User: Which surface does this 76-residue minibinder cover on its target, a DUF2188 domain-containing protein from Pseudomonadaceae?

Target: MAELTVRVRCASGGLYVATIPGTKHRATSTQDSRAAARAVARKLYEGAESITATLFSHDGTDVELWHCQVEVE

Starting binder: SLSDRAEAAEDSIEEGLVEVADALDAGSESKSVLTRKVAGMRTELERAVATLPIKEEDITDAYSNIEFLKNKVASL

Predicted structure:
């Protein structure tokens, strides 16, 4: 079980951009913030069996903080 | 390796997507410039798909993201 924090913002009214602080990993999604967060977590953990993303907080801006739990079997 | 190059190509496309999206929000580039940038990203993706082992899921996602921005730029 791995855990990480992901930052997500929405650009152009529908492109969700997820980043992992301290890394160069980035992912985008046109579905929603959860999809973007899951996508960037998969880039860090390529063997992931499941990824659970939970909205954790806002940092005082339009940027969301997501907590991701990754299971790798 | 091919796997490393595939990863780099995907990262390059993701960076371009964010640049176009941010320019749209800022109003910092013309419709003509943004149209060209979106077309360039599509061409870059097509080349990468033809030469590198990119996962089908990632290909589908990349095309969808590019199409979204193409439609946004077209509406300027």

Model: Its first and third helices cover a patch of target strands, adjoining loops and part of a helix. Every structure and effect described here is a computed prediction, not a measurement. Each design is compared with the parent sequence, meaning the best one so far.

User: What do Leu17Tyr and Asp25Gln do in helix 1?

Model: The design ranks far worse. In the parent sequence, Leu17 grazes target Leu15 and Thr28, and Asp25 hydrogen-bonds to the backbone of target Ser12. The variant has no reliable pose, so neither mutation can be singled out.

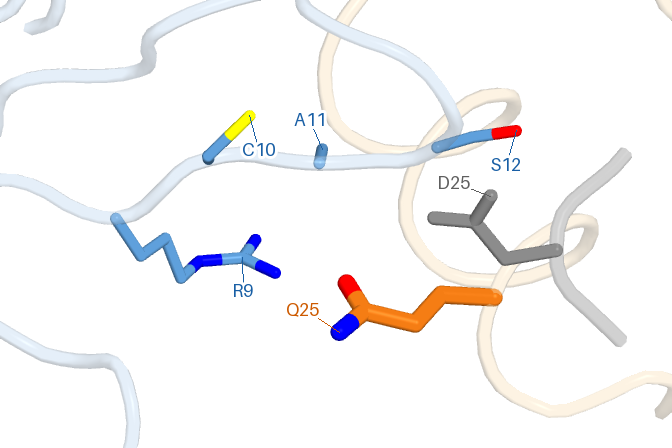
Asp25Gln near target Arg9 and Ser12, with the old side chain gray, the new one orange and target residues blue. Each close-up shows one of several predicted models, with close polar atoms joined by dashes; the discussion ignores those that don't recur across predictions.

User: What if Leu17Tyr comes with Glu14Ile, also in helix 1?

Model: Predicted affinity is about unchanged. Binder Glu14 gives up hydrogen bonds to target Thr28 and a salt bridge to Lys43, while the new Ile14 and Tyr17 rest against target Arg26 and Thr28, respectively. Packing may offset the lost polar bonds. Tolerance of Tyr17 here casts suspicion on Asp25Gln in the previous design.

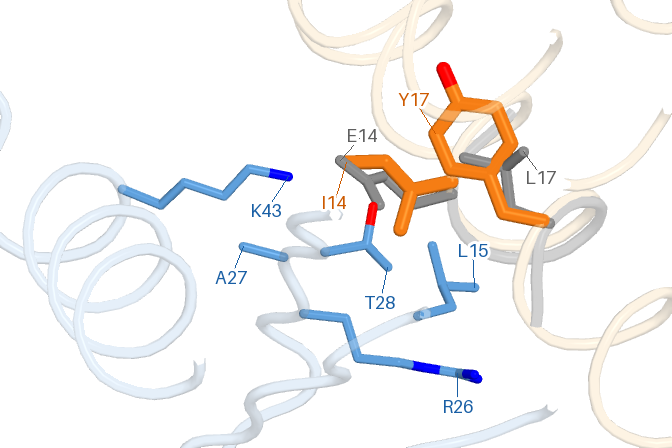
Glu14Ile and Leu17Tyr near target Arg26, Thr28 and Lys43.

User: How about Glu7Lys and Glu15Leu on that helix?

Model: This design ranks better and becomes the parent sequence. Lys7 replaces a like-charge encounter with target Glu46 with a salt bridge. Binder Leu15 packs against target Arg26, which the glutamate only brushed, and binder Asn65 gains a hydrogen bond to the target's Thr30 backbone. Both mutations may contribute.

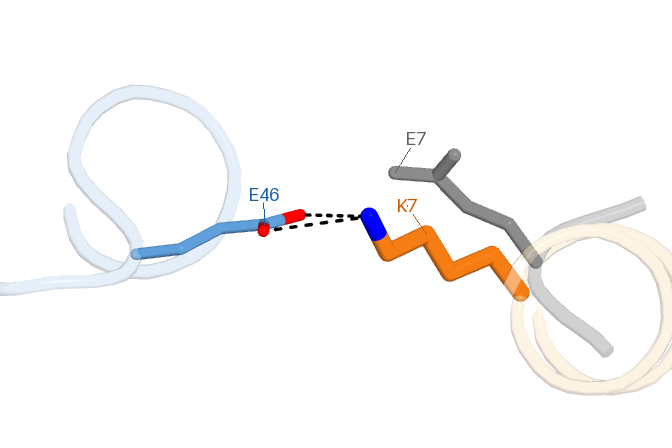
Glu7Lys beside target Glu46.

User: What about Leu15Ile and Leu17Asn, with Leu69Phe in helix 3?

Model: Predicted affinity falls sharply. Binder Leu15 lies against target Arg26 in the parent sequence, and the other two leucines lightly touch target Leu15. The variant cannot be placed confidently. Polar asparagine may suit this greasy patch poorly, but its effect is not isolated.

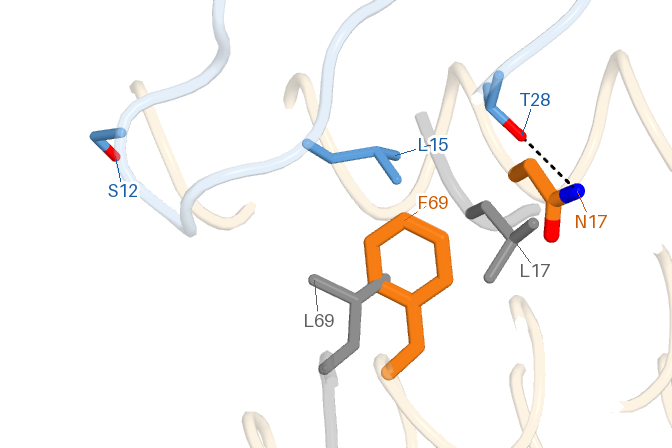
Leu17Asn and Leu69Phe near target Ser12, Leu15 and Thr28.

User: And Lys7Arg and Asp11Glu in helix 1, with Ser64Leu in helix 3?

Model: The ranking hardly moves, so the parent sequence stays. Arg7 keeps the salt bridge to target Glu46. Glu11 loses the bridge to target Lys43, and Leu64 loses a hydrogen bond to target Thr30, suggesting that neither link is essential.

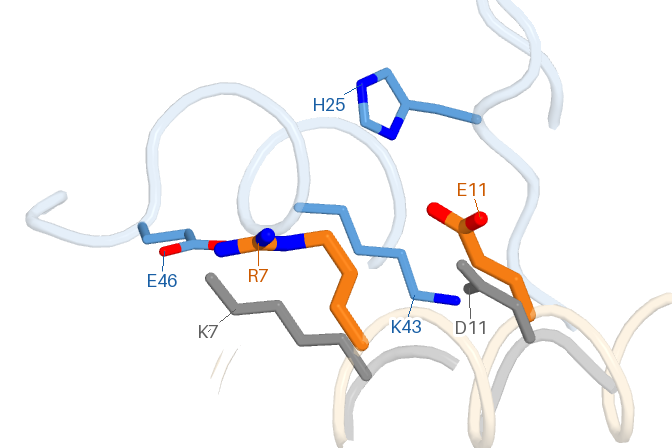
Lys7Arg and Asp11Glu near target Lys43 and Glu46.

User: How do Ala21Met and Asp25Gln fare in helix 1?

Model: They are strongly disfavored by the calculation. Target Ser12 normally hydrogen-bonds with the binder's Ala21 backbone and Asp25, but no dependable pose remains. Longer side chains may crowd this loop.

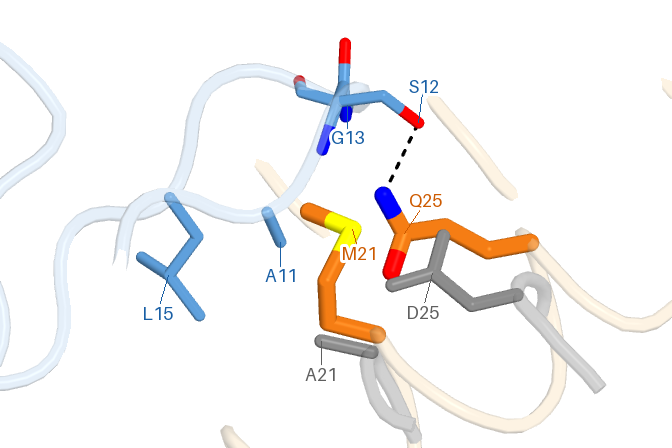
Ala21Met and Asp25Gln near target Ala11, Ser12 and Gly13.

User: What comes of Leu17Ile with Leu76Gln, at the binder's tail?

Model: Predicted affinity rises, and both are carried forward. Ile17 packs against target Leu15 and Thr28, which leucine barely reached. Residue 76 has no lasting target contact before or after, so isoleucine's branched shape is the likelier explanation.

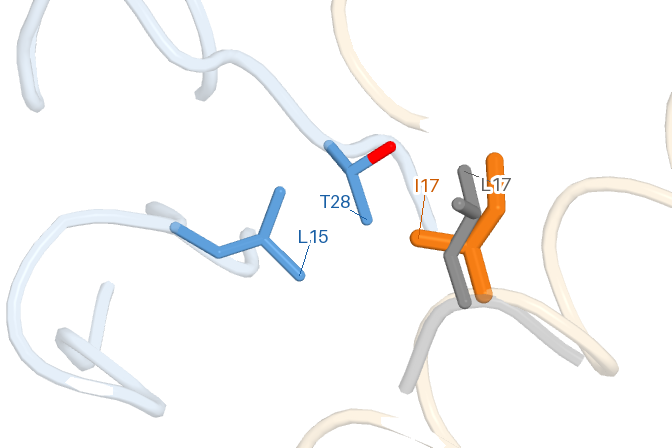
Leu17Ile beside target Leu15 and Thr28.

User: And Glu14Ser with Val18Gly in helix 1?

Model: The pair is predicted to destabilize the complex greatly. The parent sequence uses Glu14 to engage target Ala27, Thr28 and Lys43, and Val18 to cover target Val17. The variant lacks a reliable pose, perhaps because smaller residues remove packing and glycine weakens helices.

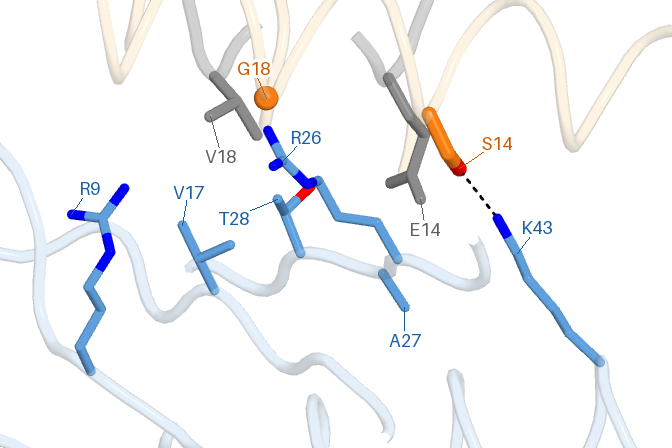
Glu14Ser and Val18Gly near target Val17, Thr28 and Lys43.

User: What about Val18Glu and Asp25Ser, plus Phe68Gln in helix 3?

Model: This ranks far worse. Beforehand, Val18 meets target Val17, Asp25 bonds to target Ser12, and Phe68 lies across target Ser12, Gly14, Leu15 and Thr30. Afterward, placement is uncertain. Making two hydrophobic contacts polar is plausibly costly.

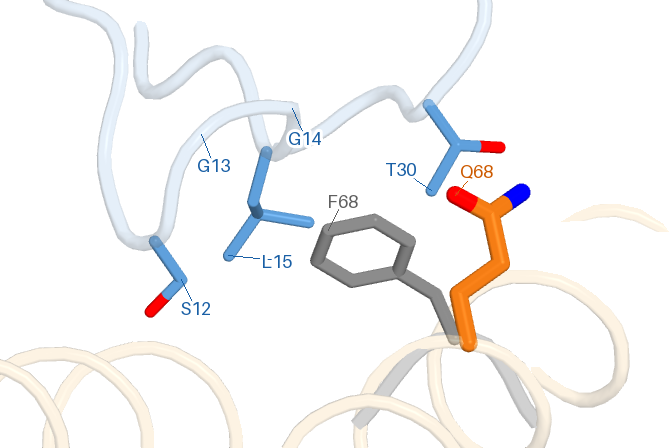
Phe68Gln laid onto the parent sequence's pose, near target Gly14, Leu15 and Thr30.

User: How about Ser32Ala in helix 2, with Asp61Asn and Ser64Arg in helix 3?

Model: The combination is computed to be favorable and becomes the parent sequence. Asn61 hydrogen-bonds to the backbone of target Thr28, where aspartate made no steady contact. Its amide can donate such a bond, which may explain the gain. Residue 32 still makes no lasting contact, and residue 64 still just grazes target Thr30.

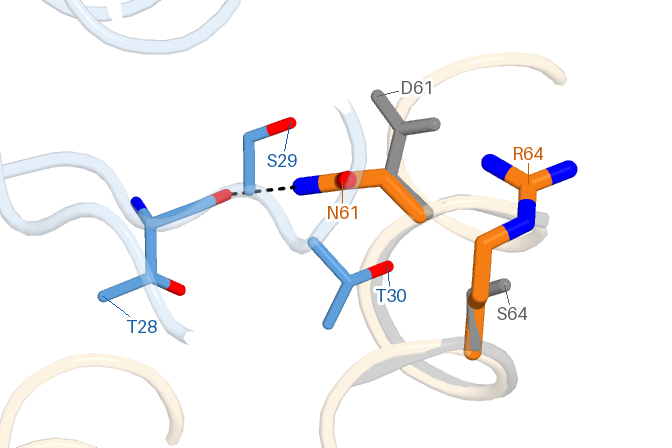
Asp61Asn and Ser64Arg near target Thr28, Ser29 and Thr30.

User: What happens with Lys7His and Asp22Glu in helix 1, plus Phe68Trp?

Model: Predicted affinity falls steeply. His7 makes a hydrogen bond to target Glu46 instead of a salt bridge. Glu22 still pairs with target Arg9, and Trp68 covers the same residues as phenylalanine. Elsewhere, binder Asn65 loses packing against target Leu15, while binder Asp58 gains a bridge to target Arg42. These mixed changes do not fully explain so large a drop.

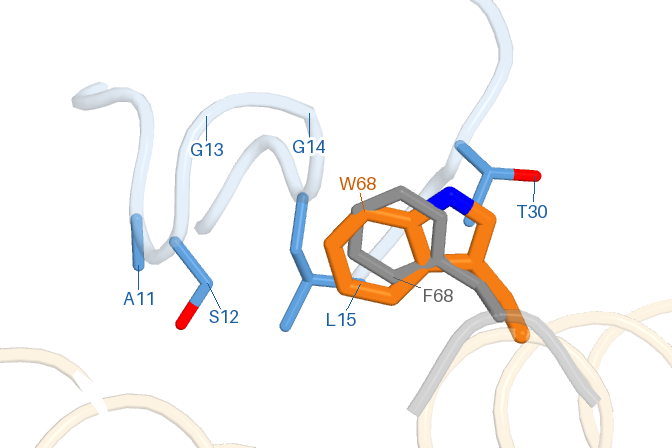
Phe68Trp near target Ser12, Gly14, Leu15 and Thr30.

User: And Lys7Arg with Asp22Tyr?

Model: That design ranks worse. Arg7 keeps its bridge to target Glu46, but Tyr22 trades the bridge to target Arg9 for packing against Ala11. Binder Glu14 and Leu15 also lose their packing against target Arg26. Since Arg7 was tolerated earlier, Asp22Tyr is the likelier cause.

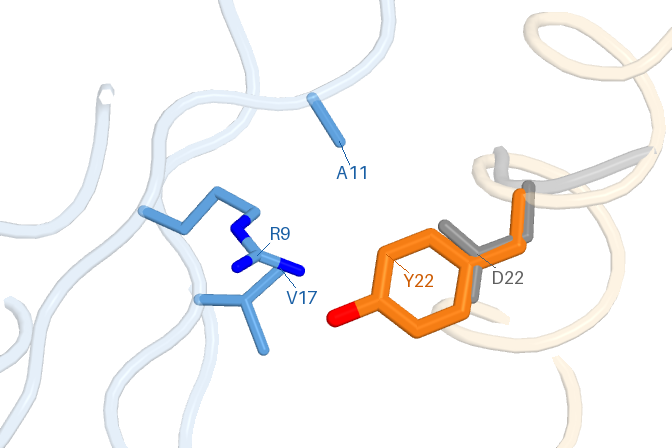
Asp22Tyr near target Arg9, Ala11 and Val17.

User: What about Lys7Glu with Asp22Glu?

Model: These are computed to be highly unfavorable. Glu7 puts a negative charge back beside target Glu46, probably turning attraction into repulsion. Glu22 retains the bridge to target Arg9, though its extra length may carry a cost, and packing against target Arg26 is again lost.

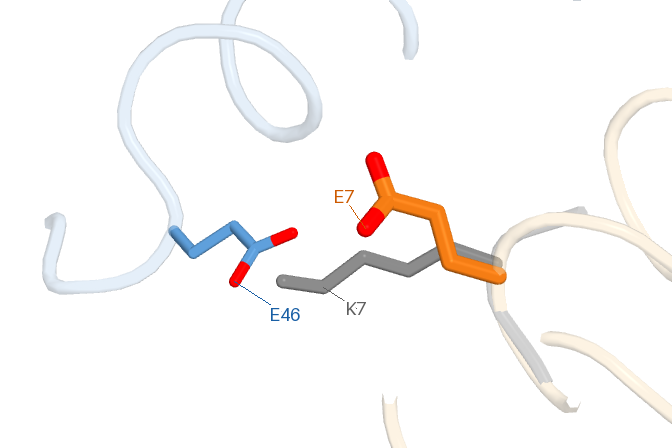
Lys7Glu beside target Glu46.

User: How do Lys7Tyr and Leu24Ser in helix 1 compare?

Model: They rank far worse. In the parent sequence, Lys7 pairs with target Glu46 and Leu24 skims target Ser12. Tyrosine cannot supply the positive charge, but without a trustworthy pose that explanation is tentative.

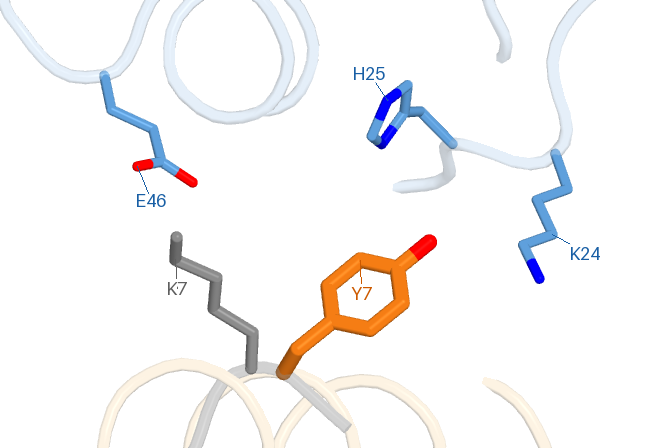
Lys7Tyr laid onto the parent sequence's pose, near target Lys24, His25 and Glu46.

User: What follows from Ile17Lys, Asp22Trp and Phe68Arg?

Model: The calculation strongly disfavors them. Ile17 and Phe68 ordinarily pack around target Leu15, while Asp22 pairs with target Arg9. No clear arrangement emerges for the variant, possibly because it puts charges on a hydrophobic patch while removing a charge pair.

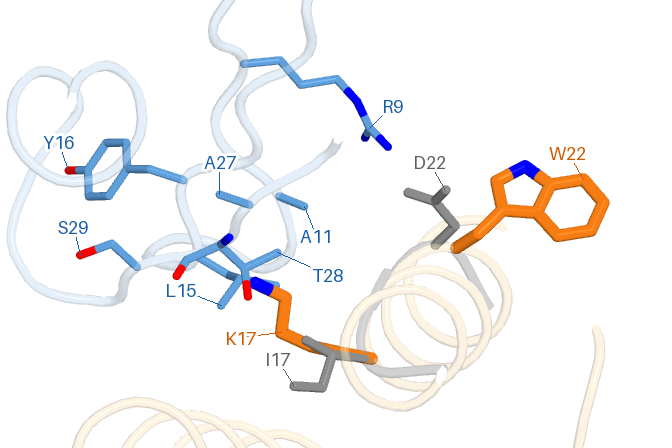
Asp22Trp and Ile17Lys laid onto the parent sequence's pose, near target Arg9, Leu15 and Thr28.

User: And Lys7Asn with Glu14Trp?

Model: Predicted affinity falls a long way. Asn7 only hydrogen-bonds to target Glu46. Trp14 lies along the target strand but loses glutamate's bonds to target Thr28 and Lys43, and binder Ile17 and Phe68 lose some packing. New salt bridges from binder Glu10 and Asp58 apparently cannot compensate.

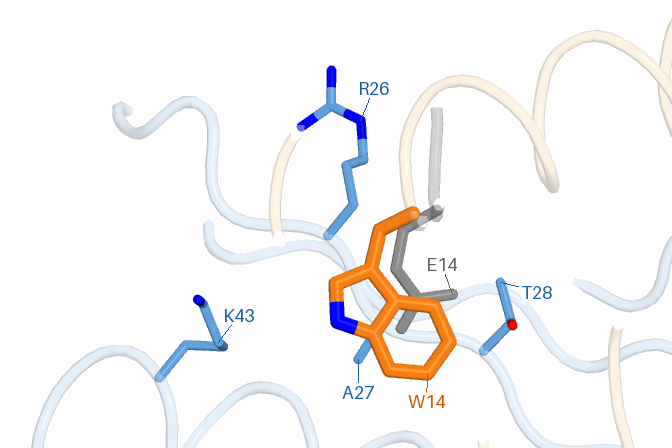
Glu14Trp near target Arg26, Ala27, Thr28 and Lys43.

User: What about Arg47Lys in helix 2 and Asn65Ala in helix 3?

Model: The design ranks about the same, and the parent sequence is kept. Residue 47 has no steady target contact either way. Asn65 packs against target Leu15 and hydrogen-bonds to Thr28 and Thr30, whereas alanine merely brushes them. The contacts do not explain why this costs so little.

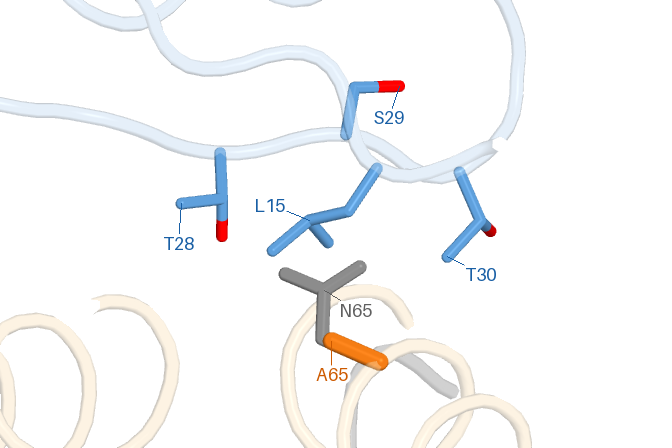
Asn65Ala near target Leu15, Thr28 and Thr30.

User: How does Lys7His fare with Lys72Leu in helix 3?

Model: Together they are predicted to destabilize the complex. His7 again replaces the salt bridge to target Glu46 with a hydrogen bond, and Leu72 cannot make lysine's hydrogen bond to the target's Ser12 backbone. Either loss could matter.

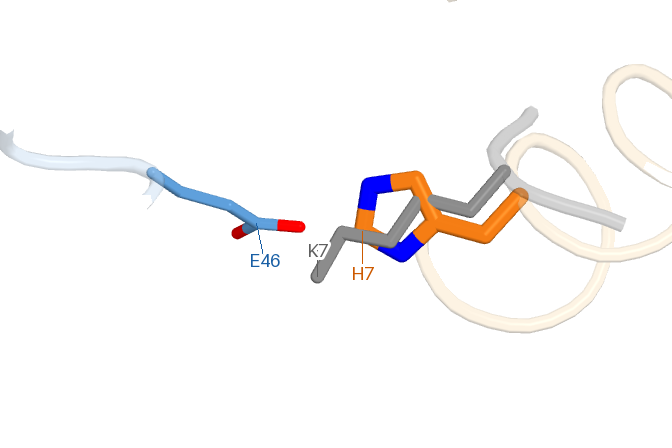
Lys7His beside target Glu46.

User: And Asp11Gly with Phe68Val?

Model: This ranks far worse. The parent sequence has Asp11 paired with target Lys43 and Phe68 spread over the patch around target Gly14, while the variant has no convincing pose. The Asp11 bridge seemed dispensable earlier, so losing the aromatic ring or loosening the helix with glycine is a likelier cause.

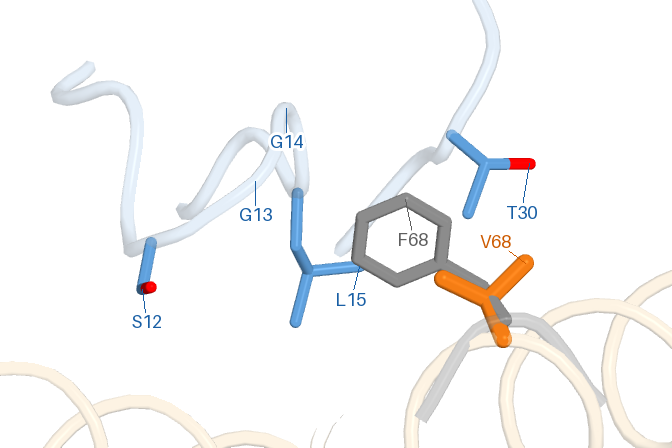
Phe68Val near target Ser12, Gly14, Leu15 and Thr30.

User: Which design ranks best overall?

Model: The one carrying Glu7Lys, Glu15Leu, Leu17Ile, Ser32Ala, Asp61Asn, Ser64Arg and Leu76Gln. It ranks far better than the start, and its interface is confidently predicted.

Its sequence: SLSDRAKAAEDSIELGIVEVADALDAGSESKAVLTRKVAGMRTELERAVATLPIKEEDITNAYRNIEFLKNKVASQ

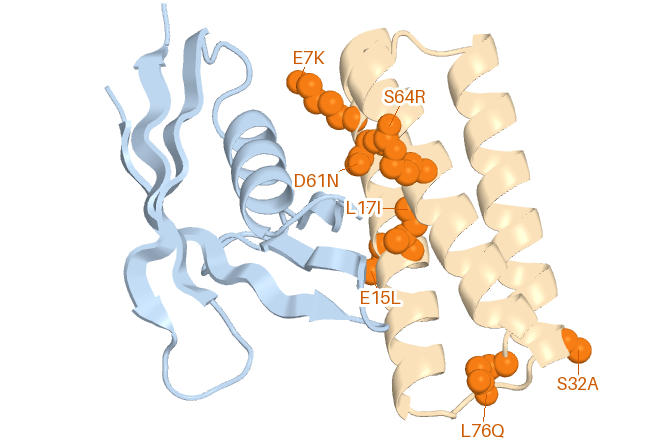
The final complex, with the target pale blue, the binder pale orange and side chains that differ from the start as orange spheres.

User: What does this target want from a binder?

Model: The predictions favor hydrophobic packing bordered by matched charges. On the binder, that means Ile17 and Phe68 around target Leu15, Val18 against target Val17, and leucine at 15 against target Arg26. Position 7 prefers lysine or arginine opposite target Glu46, and position 22 aspartate opposite target Arg9.

The favored hydrogen bonds run from binder Glu14 and Asn61 to target Thr28, and from binder Asp25, Lys72 and the Ala21 backbone to target Ser12. The bonds made by binder Asp11 and Asn65 appear more dispensable, and Glu14Ile is tolerated alongside Leu17Tyr.

Because the mutations come in groups, these preferences are inferences. The predictions argue against removing the positive charge at binder position 7, putting polar residues at 17, 18 or 68, resizing Phe68, lengthening residues 21, 22 or 25, and introducing glycine into helix 1.